Biochemist: The binder covers a surface of strands and adjoining loops, including the N-terminus, on a bacterial ribosome-associated protein.

The target sequence is: MLIIDFELRGDFITLDRLLKATGLADSGGEAKAMVAAGKVQVDGQDELRKTCKVRAGQVVAVHGTRVRICAAREPAGA

The starting antibody Fv is: VH: QVQLQESGPGLVKPSQTLSLTCSFSGFSFSSSSTAIGWIRQPSGKGLEWLAHINSEGQTDYNPSLKSRLTISKDTSKNQVSLKITSVTAADTAVYFCAHQSWKTFAFSYWGQGTLVTVSS VL: DIQMTQSTSSLSASVGDRVTITCRASQSVSTFLNWYQQKPGKAVKLLIYYAKNLHSGVPSRFSGSGSGTDYTLTISSLQQEDFATYFCQQDYTLPFTFGQGTKLEIK

What holds them together?

Structural biologist: The structures and binding effects are all computed, not measured. H: and L: mark the binder's heavy and light chains, target residues have no prefix, and numbering runs sequentially along each chain. R66 forms a salt bridge with L:D91 and is flanked by H:F105 and L:F32. Nearby, L:Y92 meets R68, and H:W102 rests against H63 and G64.

Biochemist: H:N54, in CDR-H2, has no lasting contact with the target. What is the expected effect of H:N54D?

Structural biologist: It is expected to diminish binding. No reliable pose emerges, so the contacts cannot explain why.

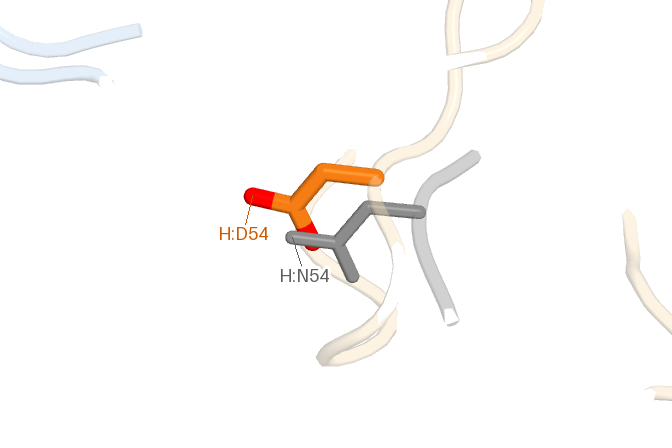
H:N54D is shown with the old side chain gray and the new one orange; target residues, blue in the close-ups, are too distant to appear here. The close-ups each come from a single predicted structure, whose polar contacts are dashed; a bond that most other predictions lack is treated as absent in the text.

Biochemist: L:T93, in CDR-L3, grazes M1 and I3. Does L:T93N weaken binding?

Structural biologist: No, predicted binding looks unaffected. The asparagine hydrogen-bonds to R68, but H:W102 loses its backbone bond to G64 and L:Y50 leaves G44, which may cancel the gain. The start remains the running best.

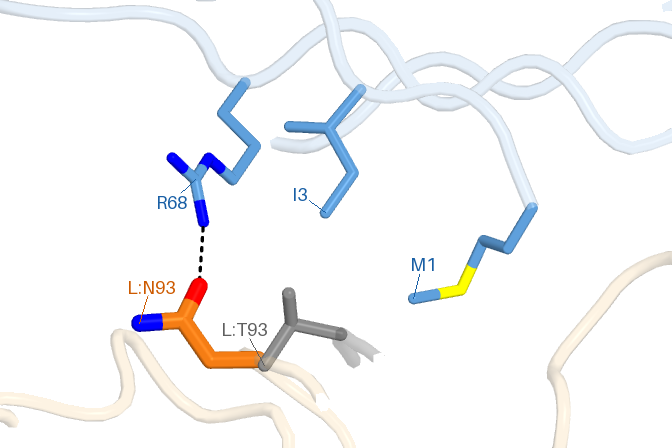
L:T93N is shown with M1, I3 and R68.

Biochemist: H:S32 brushes H63, L:D91 pairs with R66, and L:F96 lies against M1. Could H:S32P + L:D91E + L:F96L give a tighter hold?

Structural biologist: No, the predicted hold is looser, with no dependable pose. A longer acid might misalign the salt bridge, but the substitutions cannot be judged separately.

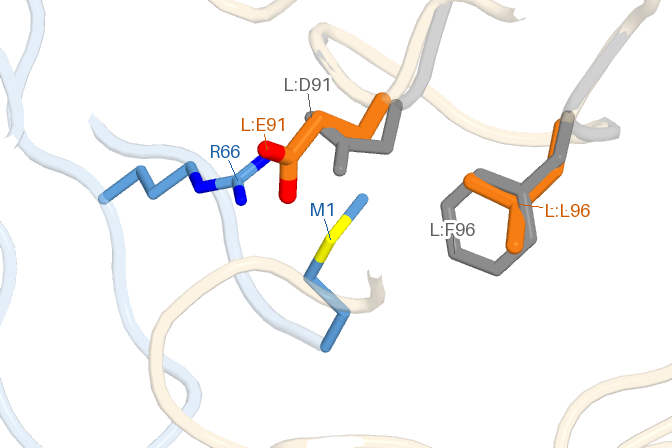
L:D91E and L:F96L are overlaid on the earlier pose beside M1 and R66.

Biochemist: H:F105, in CDR-H3, sits against M1, G64 and R66. With H:F105W, would binding get stronger?

Structural biologist: No, it is predicted to stay about the same. The larger ring also reaches L2 and I3, perhaps offset by L:L94 leaving M1 and H:W102 losing its bond to G64. Phenylalanine stays.

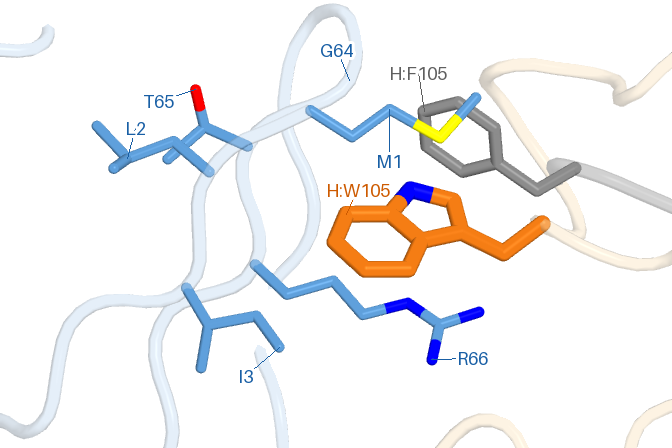
H:F105W is shown among M1, L2, I3, G64 and R66.

Biochemist: In CDR-H1, H:S32 brushes H63. In CDR-L1, L:T31 has no stable contact and L:F32 covers V59 and R66. Is H:S32D + L:T31V + L:F32A expected to enhance or reduce affinity?

Structural biologist: It is expected to enhance it greatly, and this design becomes the running best. L:V31 meets D43, L:A32 only grazes R66, and H:D32 has no lasting partner. The pose shifts, bringing H:S33 onto H63 and H:W102 onto Q41 and A61. Lost are the hydrogen bonds from H:D60 to M1 and H:W102 to G64, and the salt bridge from H:K103 to D46. Removing the bulky ring may let the binder settle differently, though no substitution can take the credit alone.

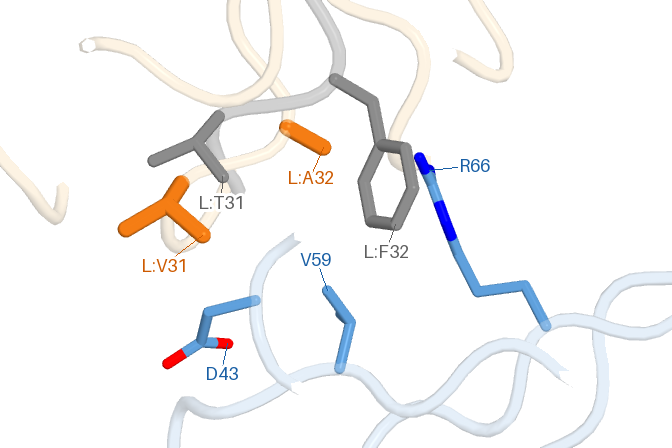
L:F32A and L:T31V are shown with D43, V59 and R66.

Biochemist: H:S33 now touches H63 and bonds to the G64 backbone, H:S101 skims M1, and H:W102 spans K39, Q41, A61 and V62. Does H:S33Q + H:S101Y + H:W102L strengthen the hold?

Structural biologist: No, predicted binding gets much weaker. The glutamine and tyrosine find no steady partners, while the leucine lies against L2 and G64. Losing the broad indole surface plausibly outweighs new contacts from H:D32 and H:H52.

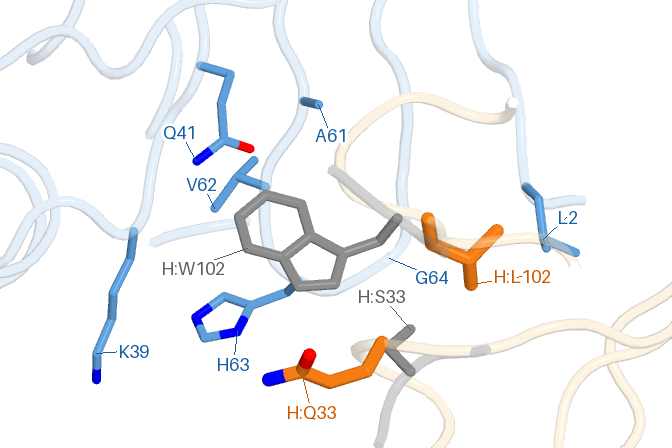
H:W102L and H:S33Q are shown with L2, K39, Q41, A61, V62, H63 and G64.

Biochemist: H:E56 has no regular partner, H:Q58 skims L2, and L:A32 grazes R66. What should H:E56K + H:Q58N + L:A32Y do to binding?

Structural biologist: It is expected to diminish it sharply. Neither new heavy-chain residue engages. The tyrosine covers V59 and R66 as the original phenylalanine does, and H:W102 leaves Q41 and A61. That suggests, without proving, that a ring here opposes the shifted pose.

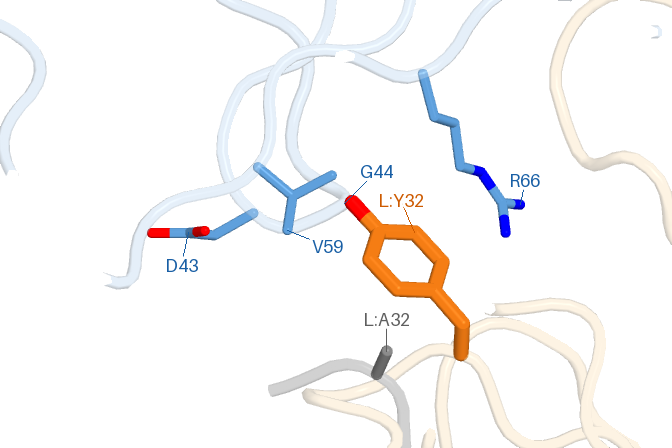
L:A32Y is shown with D43, G44, V59 and R66.

Biochemist: L:Y92, in CDR-L3, lies across V59 and R68, and its backbone bonds to R68. Does L:Y92W weaken binding?

Structural biologist: Yes, the predicted loss is large. Tryptophan still touches R68 but gives up V59 and the hydrogen bond. H:S33 and H:W102 also lose packing, so the bigger ring may displace the binder more widely.

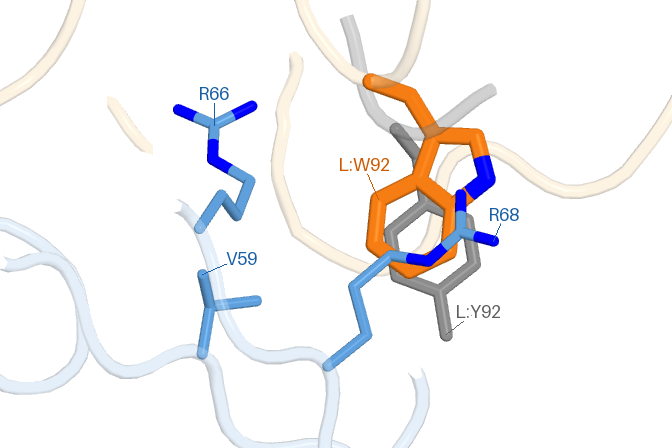
L:Y92W is shown with V59, R66 and R68.

Biochemist: In the running best, H:F105 contacts M1, I3 and R66. Could H:F105E tighten the hold?

Structural biologist: No, the modelled hold is looser. Glutamate keeps M1 and makes a salt bridge with R66 but loses I3, and H:W102 comes off Q41, A61 and V62. The charge pair apparently cannot replace the ring's nonpolar packing.

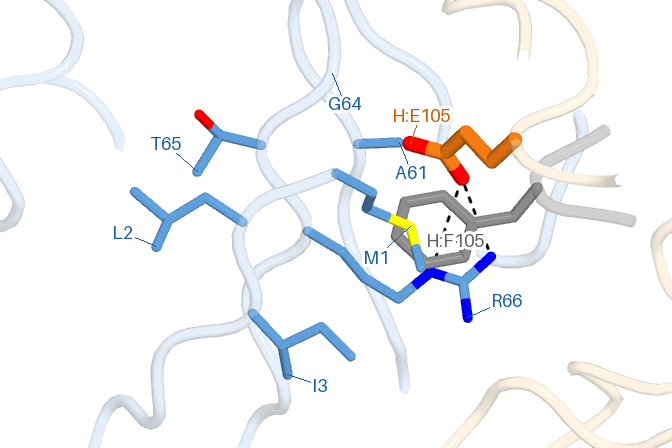
H:F105E is shown near M1, I3 and R66.

Biochemist: H:W102 spans the patch around A61, L:V31 touches D43, and L:Y92 covers V59 and R68. Would H:W102T + L:V31W + L:Y92Q make binding stronger?

Structural biologist: No, it is predicted to weaken greatly, and the binder has no clear placement. Removing aromatic packing from both chains is a likely cause, though bulk beside D43 could contribute.

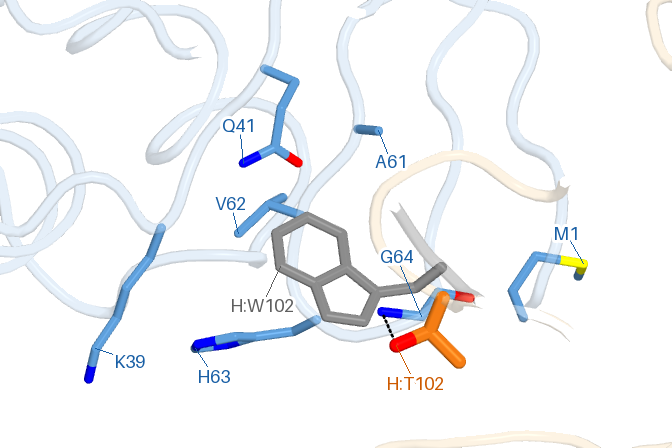
H:W102T is shown with K39, Q41, A61, V62 and H63.

Biochemist: H:S33 contacts H63 and G64, H:K103 leans on Q41, and L:N53 hydrogen-bonds to Q45 and the G44 backbone. Is H:S33L + H:K103E + L:N53D expected to raise or lower affinity?

Structural biologist: It is expected to lower it steeply, leaving the pose uncertain. Leucine lacks serine's hydroxyl, and the new acids may be repelled around D43 and D46.

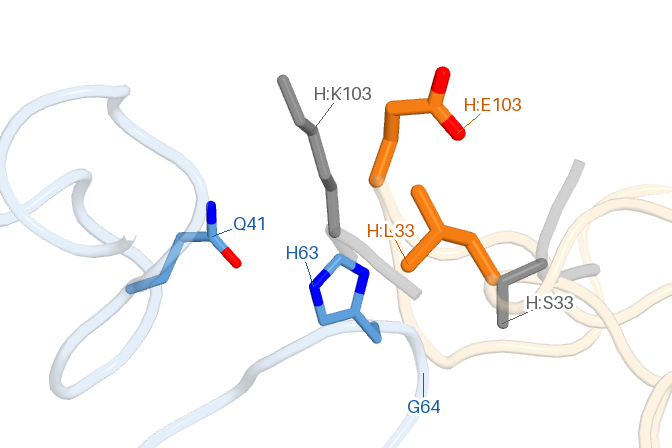
H:S33L and H:K103E are shown with Q41, H63 and G64.

Biochemist: Returning to the ring against M1, I3 and R66, does H:F105N strengthen the hold?

Structural biologist: No, computed binding gets far weaker. Asparagine keeps M1 and R66 but misses I3, and H:W102 slips from A61 and V62. Like glutamate, it probably offers too little nonpolar surface, and it has no salt bridge to compensate.

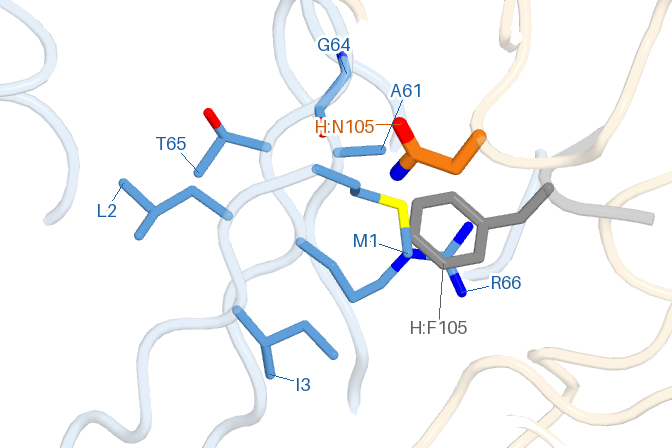
H:F105N is shown near M1, I3 and R66.

Biochemist: L:Y92 rests on V59 and R68. What is expected of L:Y92Q alone?

Structural biologist: Binding is expected to fall greatly. There is no trustworthy pose to inspect, but with tryptophan also costly, the site seems to prefer a ring of tyrosine's size.

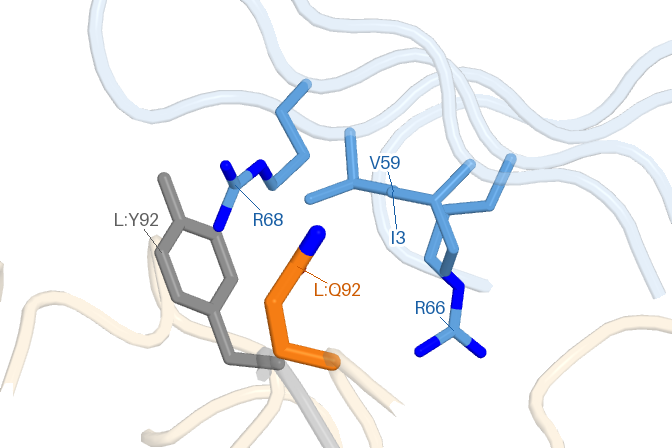
L:Y92Q is shown with I3, V59, R66 and R68.

Biochemist: H:S33 meets H63 and G64, and framework residue L:Y49 skims G44. L:Y50, in CDR-L2, covers D43, G44, V59 and R66, hydrogen-bonding to that arginine. Does H:S33Y + L:Y49L + L:Y50W weaken binding?

Structural biologist: Yes, by a wide margin in the prediction. H:Y33 keeps H63, L:L49 has no stable contact, and L:W50 extends to A61. However, the hydrogen bonds of H:S33 and L:Y50 disappear, and H:W102 trades Q41, A61 and V62 for its earlier bond to G64. The added bulk apparently does not repay those losses.

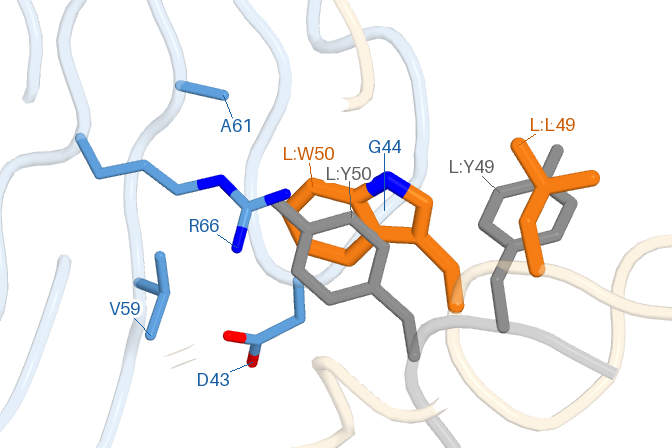
L:Y50W and L:Y49L are shown with D43, G44, V59, A61 and R66.

Biochemist: H:K103 touches Q41, L:N53 bonds to G44 and Q45, and L:D91 pairs with R66. Could H:K103S + L:N53Q + L:D91W give a tighter hold?

Structural biologist: No, a far looser hold is predicted, without a settled pose. Tryptophan cannot form the salt bridge to R66, a plausible cause, although the other substitutions may matter too.

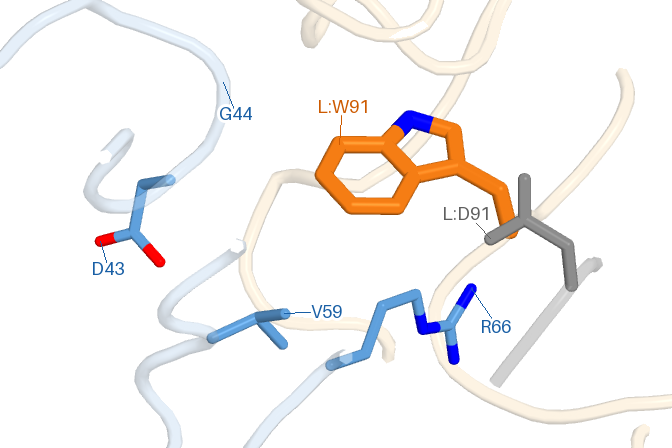
L:D91W is shown with D43, G44, V59 and R66.

Biochemist: H:S33 contacts H63 and G64, H:A35 just reaches M1, and L:Y92 covers V59 and R68. Would binding get stronger with H:S33N + H:A35V + L:Y92F?

Structural biologist: No, it is predicted to weaken severely. The changes are chemically modest and the pose is unresolved, so I cannot say whether the missing tyrosine hydroxyl or the larger CDR-H1 side chains are responsible.

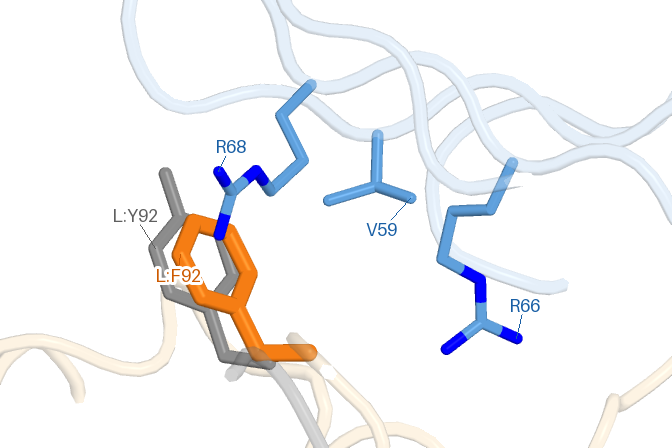
L:Y92F is shown with V59, R66 and R68.

Biochemist: H:Q58 skims L2, H:K103 touches Q41, and H:F105 contacts M1, I3 and R66. Is H:Q58K + H:K103T + H:F105W expected to enhance or reduce affinity?

Structural biologist: It is expected to do neither, so the running best stands. The lysine grazes M1 and L2, the threonine has no steady partner, and the tryptophan adds G64 and T65 to the old ring's contacts. H:W102 leaves Q41, A61 and V62 here too, so that loss need not be costly, perhaps because the larger ring compensates.

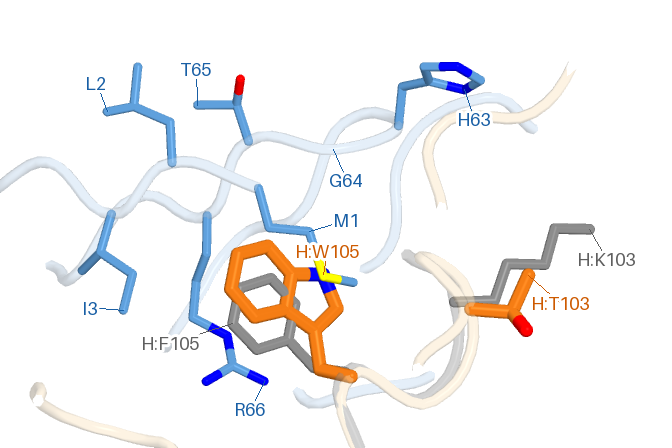
H:F105W and H:K103T are shown with M1, I3, G64, T65 and R66.

Biochemist: In the running best, L:T93 hydrogen-bonds to R68. Does L:T93D strengthen the hold?

Structural biologist: Yes, it strengthens predicted binding and is carried forward. Aspartate turns the hydrogen bond into a salt bridge with R68, although H:K103 leaves Q41. Charge is the likely reason, since similarly sized but neutral asparagine brings no gain, albeit in the starting design.

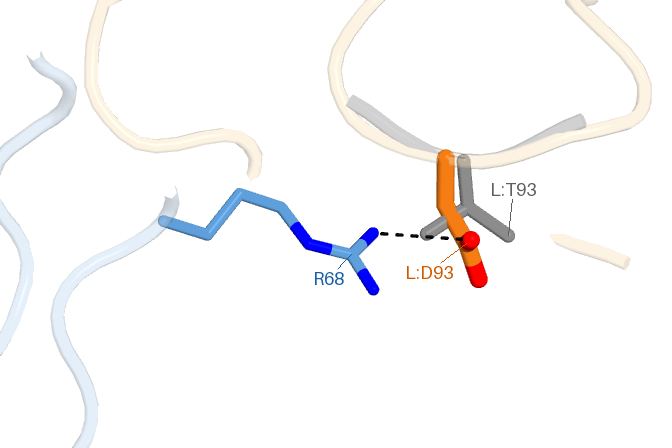
L:T93D is shown with R68.

Biochemist: Which design is best overall?

Structural biologist: The one carrying H:S32D + L:T31V + L:F32A + L:T93D. It is predicted to bind far better than the start, with moderate confidence in the modelled interface.

Its sequence is: VH: QVQLQESGPGLVKPSQTLSLTCSFSGFSFSSDSTAIGWIRQPSGKGLEWLAHINSEGQTDYNPSLKSRLTISKDTSKNQVSLKITSVTAADTAVYFCAHQSWKTFAFSYWGQGTLVTVSS VL: DIQMTQSTSSLSASVGDRVTITCRASQSVSVALNWYQQKPGKAVKLLIYYAKNLHSGVPSRFSGSGSGTDYTLTISSLQQEDFATYFCQQDYDLPFTFGQGTKLEIK

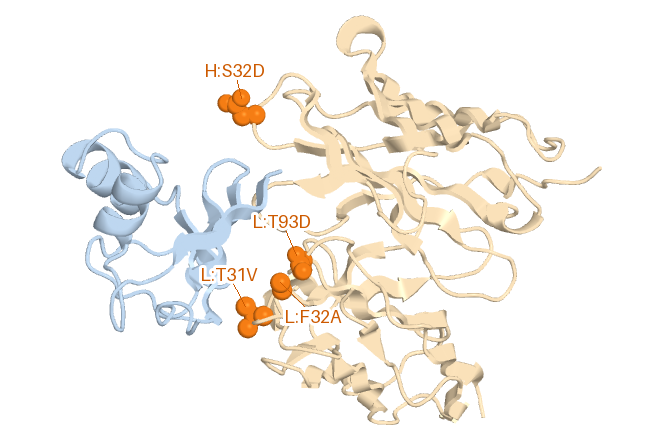
The whole final complex shows the target in pale blue, the binder in pale orange, and side chains that differ from the start as orange spheres.

Biochemist: What does this target want from a binder?

Structural biologist: The predictions favor aspartates facing its arginines, L:D91 at R66 and L:D93 at R68, surrounded by aromatic packing. That means tyrosine at L:Y50 and L:Y92 around V59, tryptophan at H:W102 across Q41, A61 and V62, and phenylalanine or tryptophan at H:F105 against M1 and I3. Small polar residues, H:S33 and L:N53, bond to the target's loops. Compact L:V31 and L:A32 accompany the favored pose, though they arrive together with H:S32D.

The clearest things to avoid are glutamate or asparagine at H:F105 and tryptophan or glutamine at L:Y92; H:N54D is also unfavorable in the starting design. Less directly, the combined substitutions argue against restoring a ring at L:A32, enlarging H:S33, shrinking H:W102 or replacing L:D91. An added contact is favored mainly when the packing around it survives.